# Substitutions in an antibody Fv against the immunity repressor

The starting design is an antibody Fv whose heavy and light chains sit against helices and adjoining loops of its target, the immunity repressor.

Target sequence: MTDEPRSLQIAQRLRGFLYDEGVPAIRLAQALGLSQSKIARRMTGTVALSIDELDVIADILGIRFEWLVTGNGPRFRPTTQD

Starting design: VH: QVQLQHSGGGLEQPGGSLRISCAASGFSIRSSVMSWVRQAPGKGLQWVSTILGYGGRTHYADSVRGRFTVSRDTSKNMVYLQMNSLRVEDTALYYCVKVGLLPLFWGQGTLVTVSS VL: DIQMTQSPATLSVSPGETVTLSCRASQSVDGWLAWYRHKAGQAPMILVSGTSTRASGAPARFSGSGYGTEFTLTITSLQSEDFAVYYCLQDNIQILTFGQGTKVEVK

Here is the predicted structure of the unmutated complex.
Amino acid sequence: MTDEPRSLQIAQRLRGFLYDEGVPAIRLAQALGLSQSKIARRMTGTVALSIDELDVIADILGIRFEWLVTGNGPRFRPTTQD
Amino acid sequence: QVQLQHSGGGLEQPGGSLRISCAASGFSIRSSVMSWVRQAPGKGLQWVSTILGYGGRTHYADSVRGRFTVSRDTSKNMVYLQMNSLRVEDTALYYCVKVGLLPLFWGQGTLVTVSS
Amino acid sequence: DIQMTQSPATLSVSPGETVTLSCRASQSVDGWLAWYRHKAGQAPMILVSGTSTRASGAPARFSGSGYGTEFTLTITSLQSEDFAVYYCLQDNIQILTFGQGTKVEVK
């Protein structure tokens, strides 16, 4: 069922995104300056991702913060470098 | 769209100091991983330094550690590289780089020349 | 520390040829190896990420492969804009490790 806490819904959505894009979770640990064990606890939802952590994750992955938090709207930010 | 505009390059003497700057637009540097990469004449690309978006932790190549400082001003959306104790081998085109998994975004570079 | 070694240092070829560039890592690379084309006076352009994924906007003539410590970039039917320097990059986000480059020049 999907009546889980927001923090777990975010973790599930993030894991799904990383799987779909072929991005290993260690890449998020690198971006956040966290150990492998600390990122693993966040990916399982054992430790909730903080707002500041979500900002960095959305930036490094090029995804919208609103989509990451709520699942609503377009997934990706526009990325144009002309 | 992501844009990175460089400034502050120029000519300096060995032992001197210079600060180069990178103005970011199209994103906030507050949450971004930003790097400096340089290319000396006739040489390949060399990573110089990185500042993380979370906590502002910094990393430096061994060749510049203790001499260069990367910093940022999130209110102005600017990244800086303070280069002290300059050496001739620091002569290079310096790129500001926004680190992203898909992909890196590069500025056009600014030239720093160190010679007597 | 990981080191990236590219070969050959220089490759002299004619337009329309197929070329293969090599990159060797000093340790096994877990995940993110990219290939860049760098033309003088321009920012480097990404061609391949994640070892084998062609980047959005990169021409179809570029393909990457490899695993562990050995990686290749193949360019089929080389075009005039492909005479440039090519870099492999091991990207740990905090540290970016470039190979020394392979210069592809017109014969």
């Amino acid at each position: 069922m999907t009546d889980e806490p927001r923090s777990l819904q975010i973790a599930q959505r993030l894991r799904g995104f990383l799987y779909d894009e072929g991005v290993p979770a260690i890449r998020l640990a690198q971006a956040l300056g966290l150990s492998q064990s600390k990122i693993a606890r966040r990916m399982t939802g054992t430790v909730a991702l903080s707002i500041d952590e979500l900002d960095v994750i959305a930036d490094i992955l090029g995804i919208r913060f609103e989509w990451l938090v709520t699942g609503n709207g377009p997934r990706f930010r526009p990325t144009t470098q002309d | 769209q992501v844009q990175l505009q460089h400034s502050g390059g120029g000519l300096e003497q060995p032992g001197g100091s210079l600060r180069i700057s990178c103005a970011a637009s199209g994103f906030s540097i507050r949450s971004s991983v930003m790097s400096w990469v340089r290319q000396a004449p006739g040489k390949g690309l060399q990573w110089v330094s990185t500042i993380l978006g979370y906590g502002g932790r910094t990393h430096y190549a061994d060749s510049v550690r203790g001499r260069f400082t990367v910093s940022r001003d999130t209110s102005k959306n600017m990244v800086y590289l303070q280069m002290n104790s300059l050496r001739v081998e620091d002569t290079a085109l310096y790129y500001c780089v926004k680190v992203g998994l898909l992909p890196l975004f590069w500025g056009q570079g600014t030239l720093v020349t160190v010679s007597s | 520390d990981i080191q990236m070694t590219q070969s050959p240092a220089t490759l002299s070829v004619s337009p329309g040829e197929t070329v293969t560039l090599s990159c060797r890592a000093s340790q096994s690379v877990d995940g993110w190896l990219a290939w860049y084309r760098h033309k003088a006076g321009q920012a480097p352009m990404i061609l391949v990420s994640g070892t084998s994924t062609r980047a959005s906007g990169a021409p179809a003539r570029f393909s990457g492969s490899g695993y562990g410590t050995e990686f290749t970039l193949t360019i089929t039917s080389l075009q005039s804009e492909d005479f440039a320097v090519y870099y492999c990059l091991q990207d740990n986000i905090q540290i970016l490790t470039f190979g020394q480059g392979t210069k592809v020049e017109v014969k």

All structures and binding effects described here are computed, not measured. Numbering runs sequentially along each chain, and antibody residues are marked heavy or light.

Heavy Ser32 and Lys98 hold target Asp59 through a hydrogen bond and a salt bridge, while heavy Val33 and light Ile93 lie against target Ile60. The light chain also gathers around target Arg27 and Gln30. Each step alters the template, meaning the best design so far.

## Heavy Gly100 to threonine, Leu101 to valine

Heavy Gly100 grazes target Ile60, while heavy Leu101 contacts target Arg27 and Leu61 and shares a backbone hydrogen bond with Ile60. What follows from threonine in place of Gly100 and valine in place of Leu101?

The pair is predicted to improve binding and enters the template. Valine keeps the backbone bond and nestles against target Val23, Ile60 and Leu61, while threonine brushes Arg27, Asp59 and Ile60. A better hydrophobic fit is plausible, though neither substitution can be credited alone.

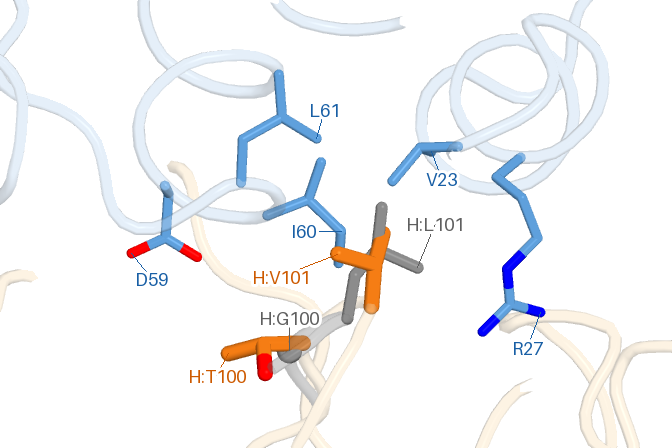
Heavy Gly100 to threonine and Leu101 to valine, with old side chains gray, new ones orange, and target Val23, Arg27, Asp59, Ile60 and Leu61 blue. Here and below, any dashes link polar atoms that lie close in one sampled model; a bond that most other predictions lack is treated as absent in the text.

## Heavy Thr100 to valine

Given those light contacts, what does valine in place of heavy Thr100 do?

Predicted affinity decreases. Valine still skims target Asp59 and Ile60, but not Arg27. Since the two side chains have similar shapes, threonine's hydroxyl probably matters.

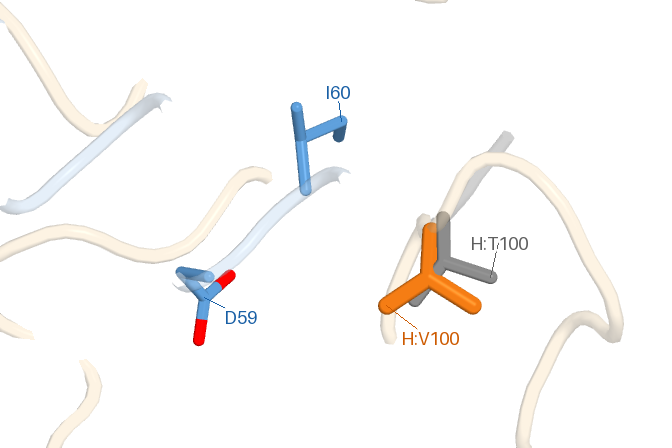
Heavy Thr100 to valine, beside target Asp59 and Ile60.

## Heavy Ser31 to arginine

Heavy Ser31 rests on target Asp55 and Val56. How does arginine fare in its place?

Expected affinity is about the same, so the template stands. Arginine forms a salt bridge with target Asp55 and contacts Asp59, but immobilizing a flexible side chain may cancel the benefit.

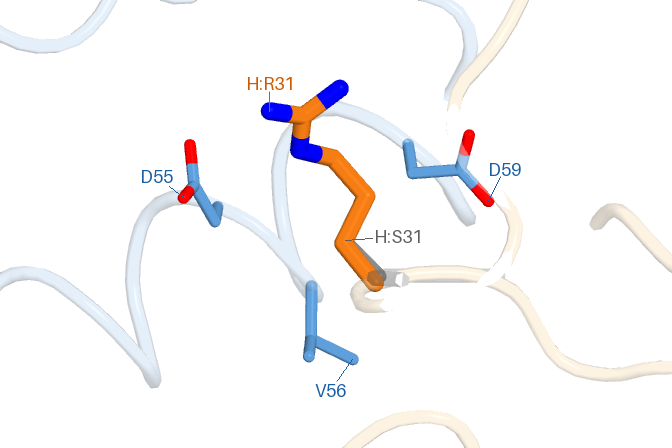
Heavy Ser31 to arginine, near target Asp55, Val56 and Asp59.

## Heavy Ser31 and light Asp91 to arginine

Light Asp91 makes a salt bridge and a backbone hydrogen bond with target Arg27. What if arginine in place of Asp91 accompanies arginine in place of heavy Ser31?

This step is expected to reduce affinity. Heavy Arg31 again pairs with target Asp55, and light Arg91 retains only the backbone bond. Because the heavy substitution alone is neutral, suspicion falls on the bulky positive residue beside target Arg27.

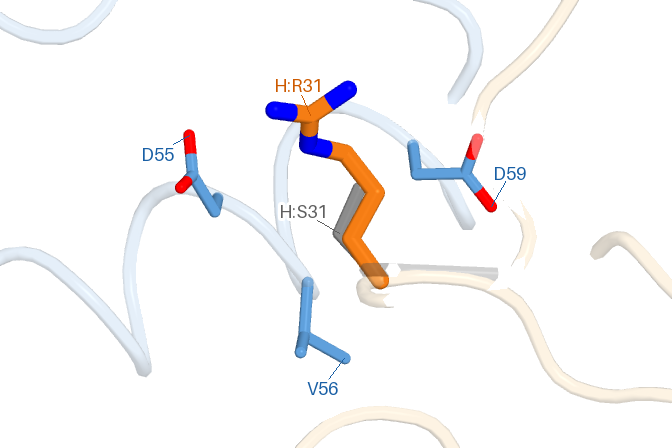
Heavy Ser31 to arginine, with target Asp55, Val56 and Asp59.

## Heavy Thr100 to tryptophan

Heavy Thr100 only brushes target Arg27, Asp59 and Ile60. What about tryptophan in its place?

Tryptophan is predicted to impair binding, although it lies against target Ile60 and hydrogen-bonds to the Asp59 backbone. These added contacts do not explain the loss.

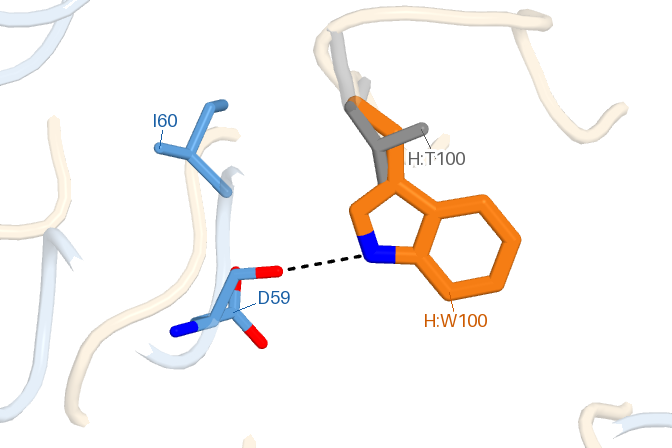
Heavy Thr100 to tryptophan, beside target Asp59 and Ile60.

## Light Asn92 to serine, Gln94 to leucine

Light Asn92 grazes target Arg27 and Gln30, while light Gln94 rests on Gln30 and hydrogen-bonds to its backbone. What comes of serine in place of Asn92 and leucine in place of Gln94?

Predicted affinity decreases sharply. Serine skims only target Gln30, and leucine keeps the packing without the hydrogen bond. That missing bond is a likely cause, though serine may contribute.

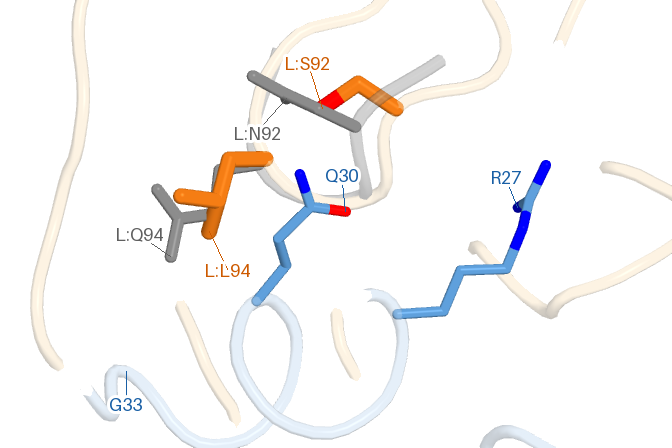
Light Asn92 to serine and Gln94 to leucine, near target Arg27, Gln30 and Gly33.

## Heavy Tyr54 to histidine

In the template, heavy Tyr54 leans on target Asp52. What happens with histidine in its place?

Predicted binding hardly changes, and tyrosine stays. Histidine makes only glancing contact with target Leu32, Asp52 and Val56, suggesting that tyrosine's packing contributes little.

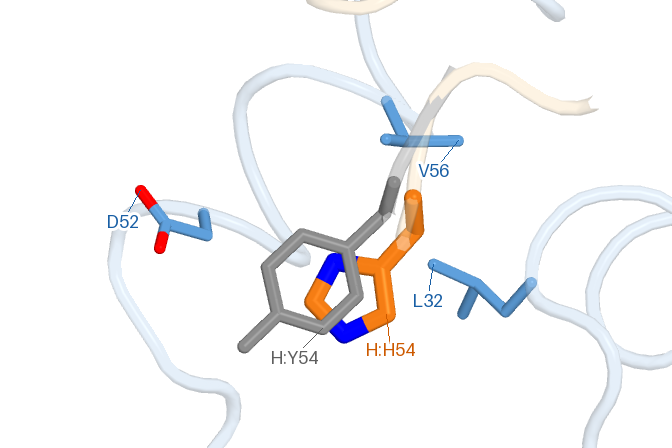
Heavy Tyr54 to histidine, near target Leu32, Asp52 and Val56.

## Heavy Gly53 to alanine, light Asn92 to tyrosine

Heavy Gly53 just reaches target Val56, as light Asn92 does target Arg27 and Gln30. How do alanine in place of Gly53 and tyrosine in place of Asn92 fare?

Together they are expected to reduce affinity. Alanine meets target Val56 and tyrosine meets Gln30. Heavy Tyr54 gains a hydrogen bond to target Asp55, but heavy Ser31 loses target Val56. Either larger side chain might disturb the fit.

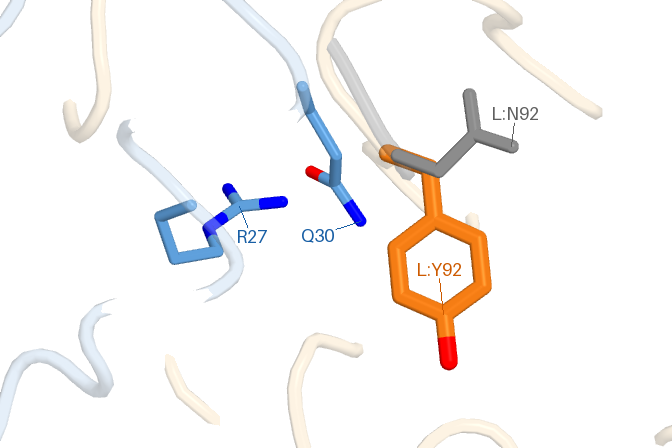
Light Asn92 to tyrosine, beside target Arg27 and Gln30.

## Heavy Ser31 to leucine

What does leucine do in place of heavy Ser31, which lies against target Asp55 and Val56?

It is predicted to impair binding severely. Both contacts persist, and heavy Arg30 even gains a salt bridge to target Asp55. Since arginine is tolerated here, the trouble is probably a greasy group beside an acid rather than size.

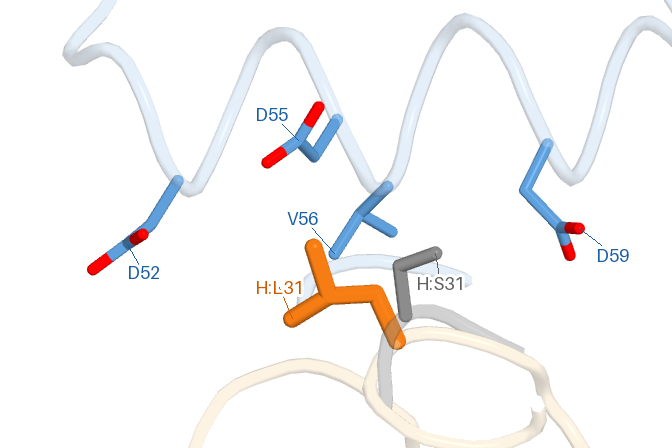
Heavy Ser31 to leucine, with target Asp52, Asp55, Val56 and Asp59.

## Heavy Ser32 to tyrosine

Heavy Ser32 hydrogen-bonds to target Asp59. What is the effect of tyrosine, which also carries a hydroxyl, in its place?

Predicted affinity decreases greatly. The modelled pose is too uncertain to assign new contacts, but the ring may not fit where serine does.

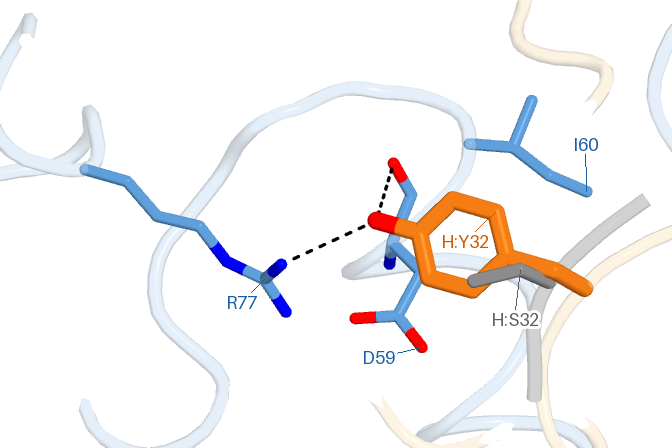
Heavy Ser32 to tyrosine, with target Asp59, Ile60 and Arg77.

## Heavy Thr100 to serine, light Ile93 to alanine

Light Ile93 nestles among target Arg27, Gln30, Ala31 and Ile60, while heavy Thr100 skims target Arg27, Asp59 and Ile60. What follows from serine in place of Thr100 and alanine in place of Ile93?

This step is expected to reduce affinity substantially. Serine preserves the faint contacts, whereas alanine loses target Arg27 and Ile60. Lost packing is the likelier cause, though the pair cannot establish it.

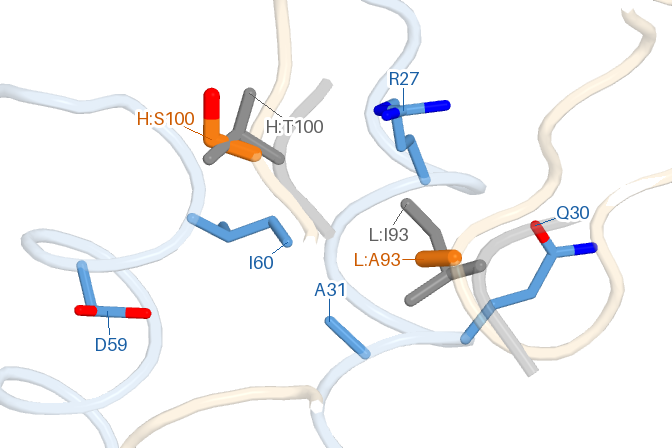
Heavy Thr100 to serine and light Ile93 to alanine, among target Arg27, Gln30, Ala31, Asp59 and Ile60.

## Heavy Thr100 to isoleucine, light Gln94 to methionine

What about isoleucine in place of the loosely engaged heavy Thr100, with methionine in place of light Gln94, the hydrogen-bond partner of target Gln30?

Predicted affinity decreases markedly. Isoleucine contacts target Ile60, methionine meets Gln30 without the bond, and the pose shifts. Losing either polar group could be responsible.

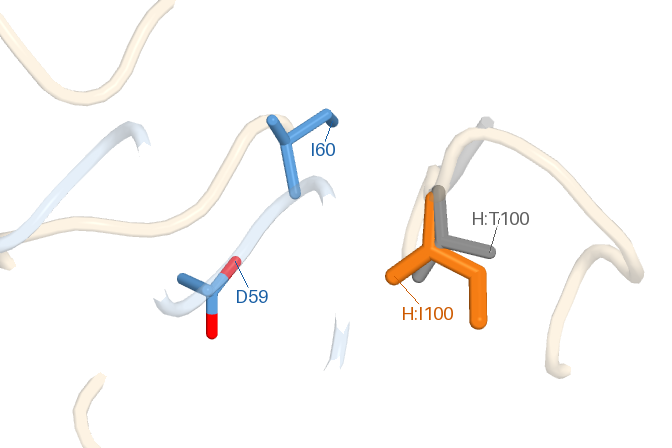
Heavy Thr100 to isoleucine, beside target Asp59 and Ile60.

## Heavy Phe105 to tyrosine

Heavy Phe105 has no lasting target contact in this template. How does tyrosine fare in its place?

Expected affinity is essentially unchanged, and phenylalanine stays. Tyrosine finds no consistent partner either, so its hydroxyl presumably adds little.

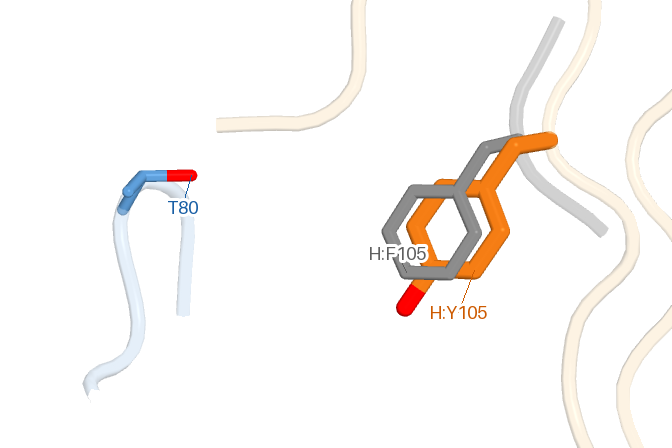
Heavy Phe105 to tyrosine, with target Thr80.

## Heavy Val33 to phenylalanine, light Gln94 to threonine

Heavy Val33 touches target Ile60, and light Gln94 bonds to target Gln30. What comes of phenylalanine in place of Val33 and threonine in place of Gln94?

The pair is predicted to impair binding greatly. Phenylalanine covers target Ala31 and Ile60, but threonine holds no stable contact. The pose shifts, heavy Arg57 loses its bond to target Gly33, and light Ile93 leaves target Gln30. The ring's bulk, threonine's short reach or both may be to blame.

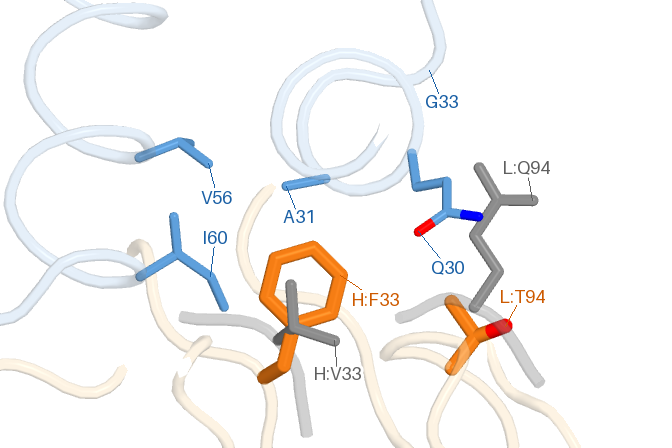
Heavy Val33 to phenylalanine and light Gln94 to threonine, with target Gln30, Ala31, Gly33 and Ile60.

## Light Asp91 to asparagine

Light Asp91 holds target Arg27 by a salt bridge and a backbone hydrogen bond. What does uncharged asparagine do in its place?

The substitution is expected to enhance affinity and joins the template. Asparagine merely grazes target Arg27, but light Asn92 now hydrogen-bonds to that arginine. Heavy Val33 also gains target Ala31, as it does in several unfavorable steps. Perhaps the salt bridge did not repay the cost of stripping water from aspartate.

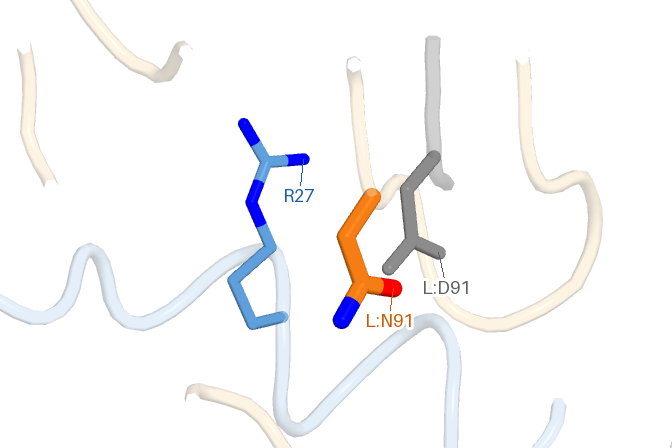
Light Asp91 to asparagine, beside target Arg27.

## Heavy Tyr54 to arginine, Arg57 to lysine

Heavy Tyr54 contacts target Asp52, and heavy Arg57 hydrogen-bonds to the backbone of target Gly33. What happens with arginine in place of Tyr54 and lysine in place of Arg57?

Predicted affinity stays about level, so the template stands. The new arginine forms a salt bridge with target Glu53 and bonds to the Leu32 backbone, but approaches the target's positive Arg42. Lysine makes no lasting contact. Gains and losses plausibly cancel.

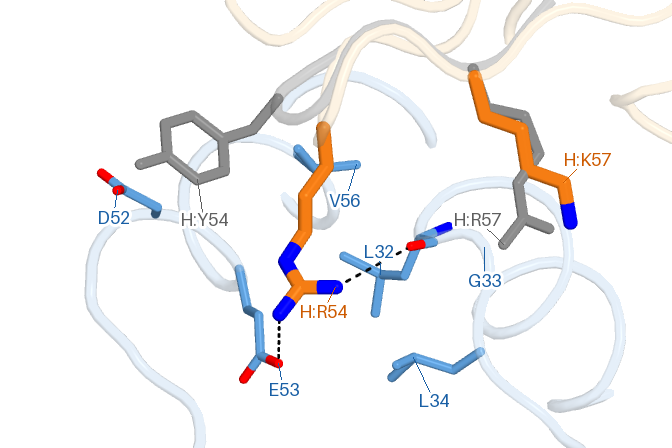
Heavy Tyr54 to arginine and Arg57 to lysine, near target Leu32, Gly33, Asp52 and Glu53.

## What this target wants from a binder

The best design carries threonine in place of heavy Gly100, valine in place of heavy Leu101 and asparagine in place of light Asp91. Together they are predicted to improve binding greatly over the start.

Final design: VH: QVQLQHSGGGLEQPGGSLRISCAASGFSIRSSVMSWVRQAPGKGLQWVSTILGYGGRTHYADSVRGRFTVSRDTSKNMVYLQMNSLRVEDTALYYCVKVTVLPLFWGQGTLVTVSS VL: DIQMTQSPATLSVSPGETVTLSCRASQSVDGWLAWYRHKAGQAPMILVSGTSTRASGAPARFSGSGYGTEFTLTITSLQSEDFAVYYCLQNNIQILTFGQGTKVEVK

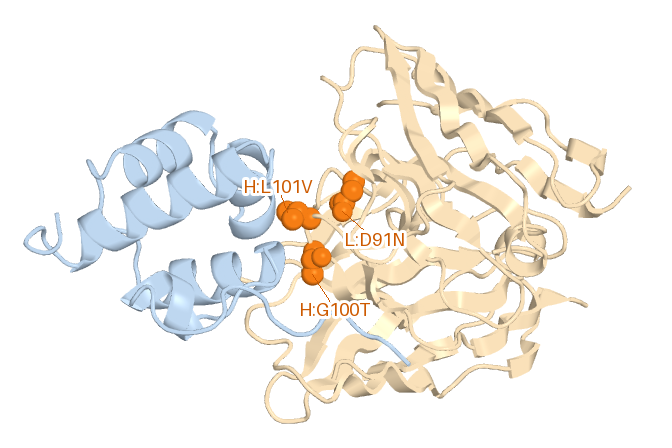
The final complex, with the target pale blue, the binder pale orange and side chains that differ from the start as orange spheres.

The predictions favor branched hydrophobic side chains around target Ile60, supplied by heavy Val33, heavy Val101 and light Ile93, with small, polar heavy Thr100 alongside. Along the target's acidic Asp55 and Asp59, they favor keeping heavy Ser32 and a polar residue at heavy position 31. Near target Arg27 and Gln30, they favor neutral amides: light Asn91, Asn92 and Gln94, although the last two are varied only in pairs. Heavy Lys98 and light Trp32 also carry contacts but remain untested, while heavy positions 54 and 105 allow some variation.

The models argue against leucine at heavy 31, tyrosine at heavy 32, hydrophobic or bulky residues at heavy 100 and positive charge at light 91. Less directly, they discourage shrinking light Ile93 or giving up the hydrogen bond of light Gln94. They also suggest that an extra contact or salt bridge is not, by itself, a reason to expect tighter binding.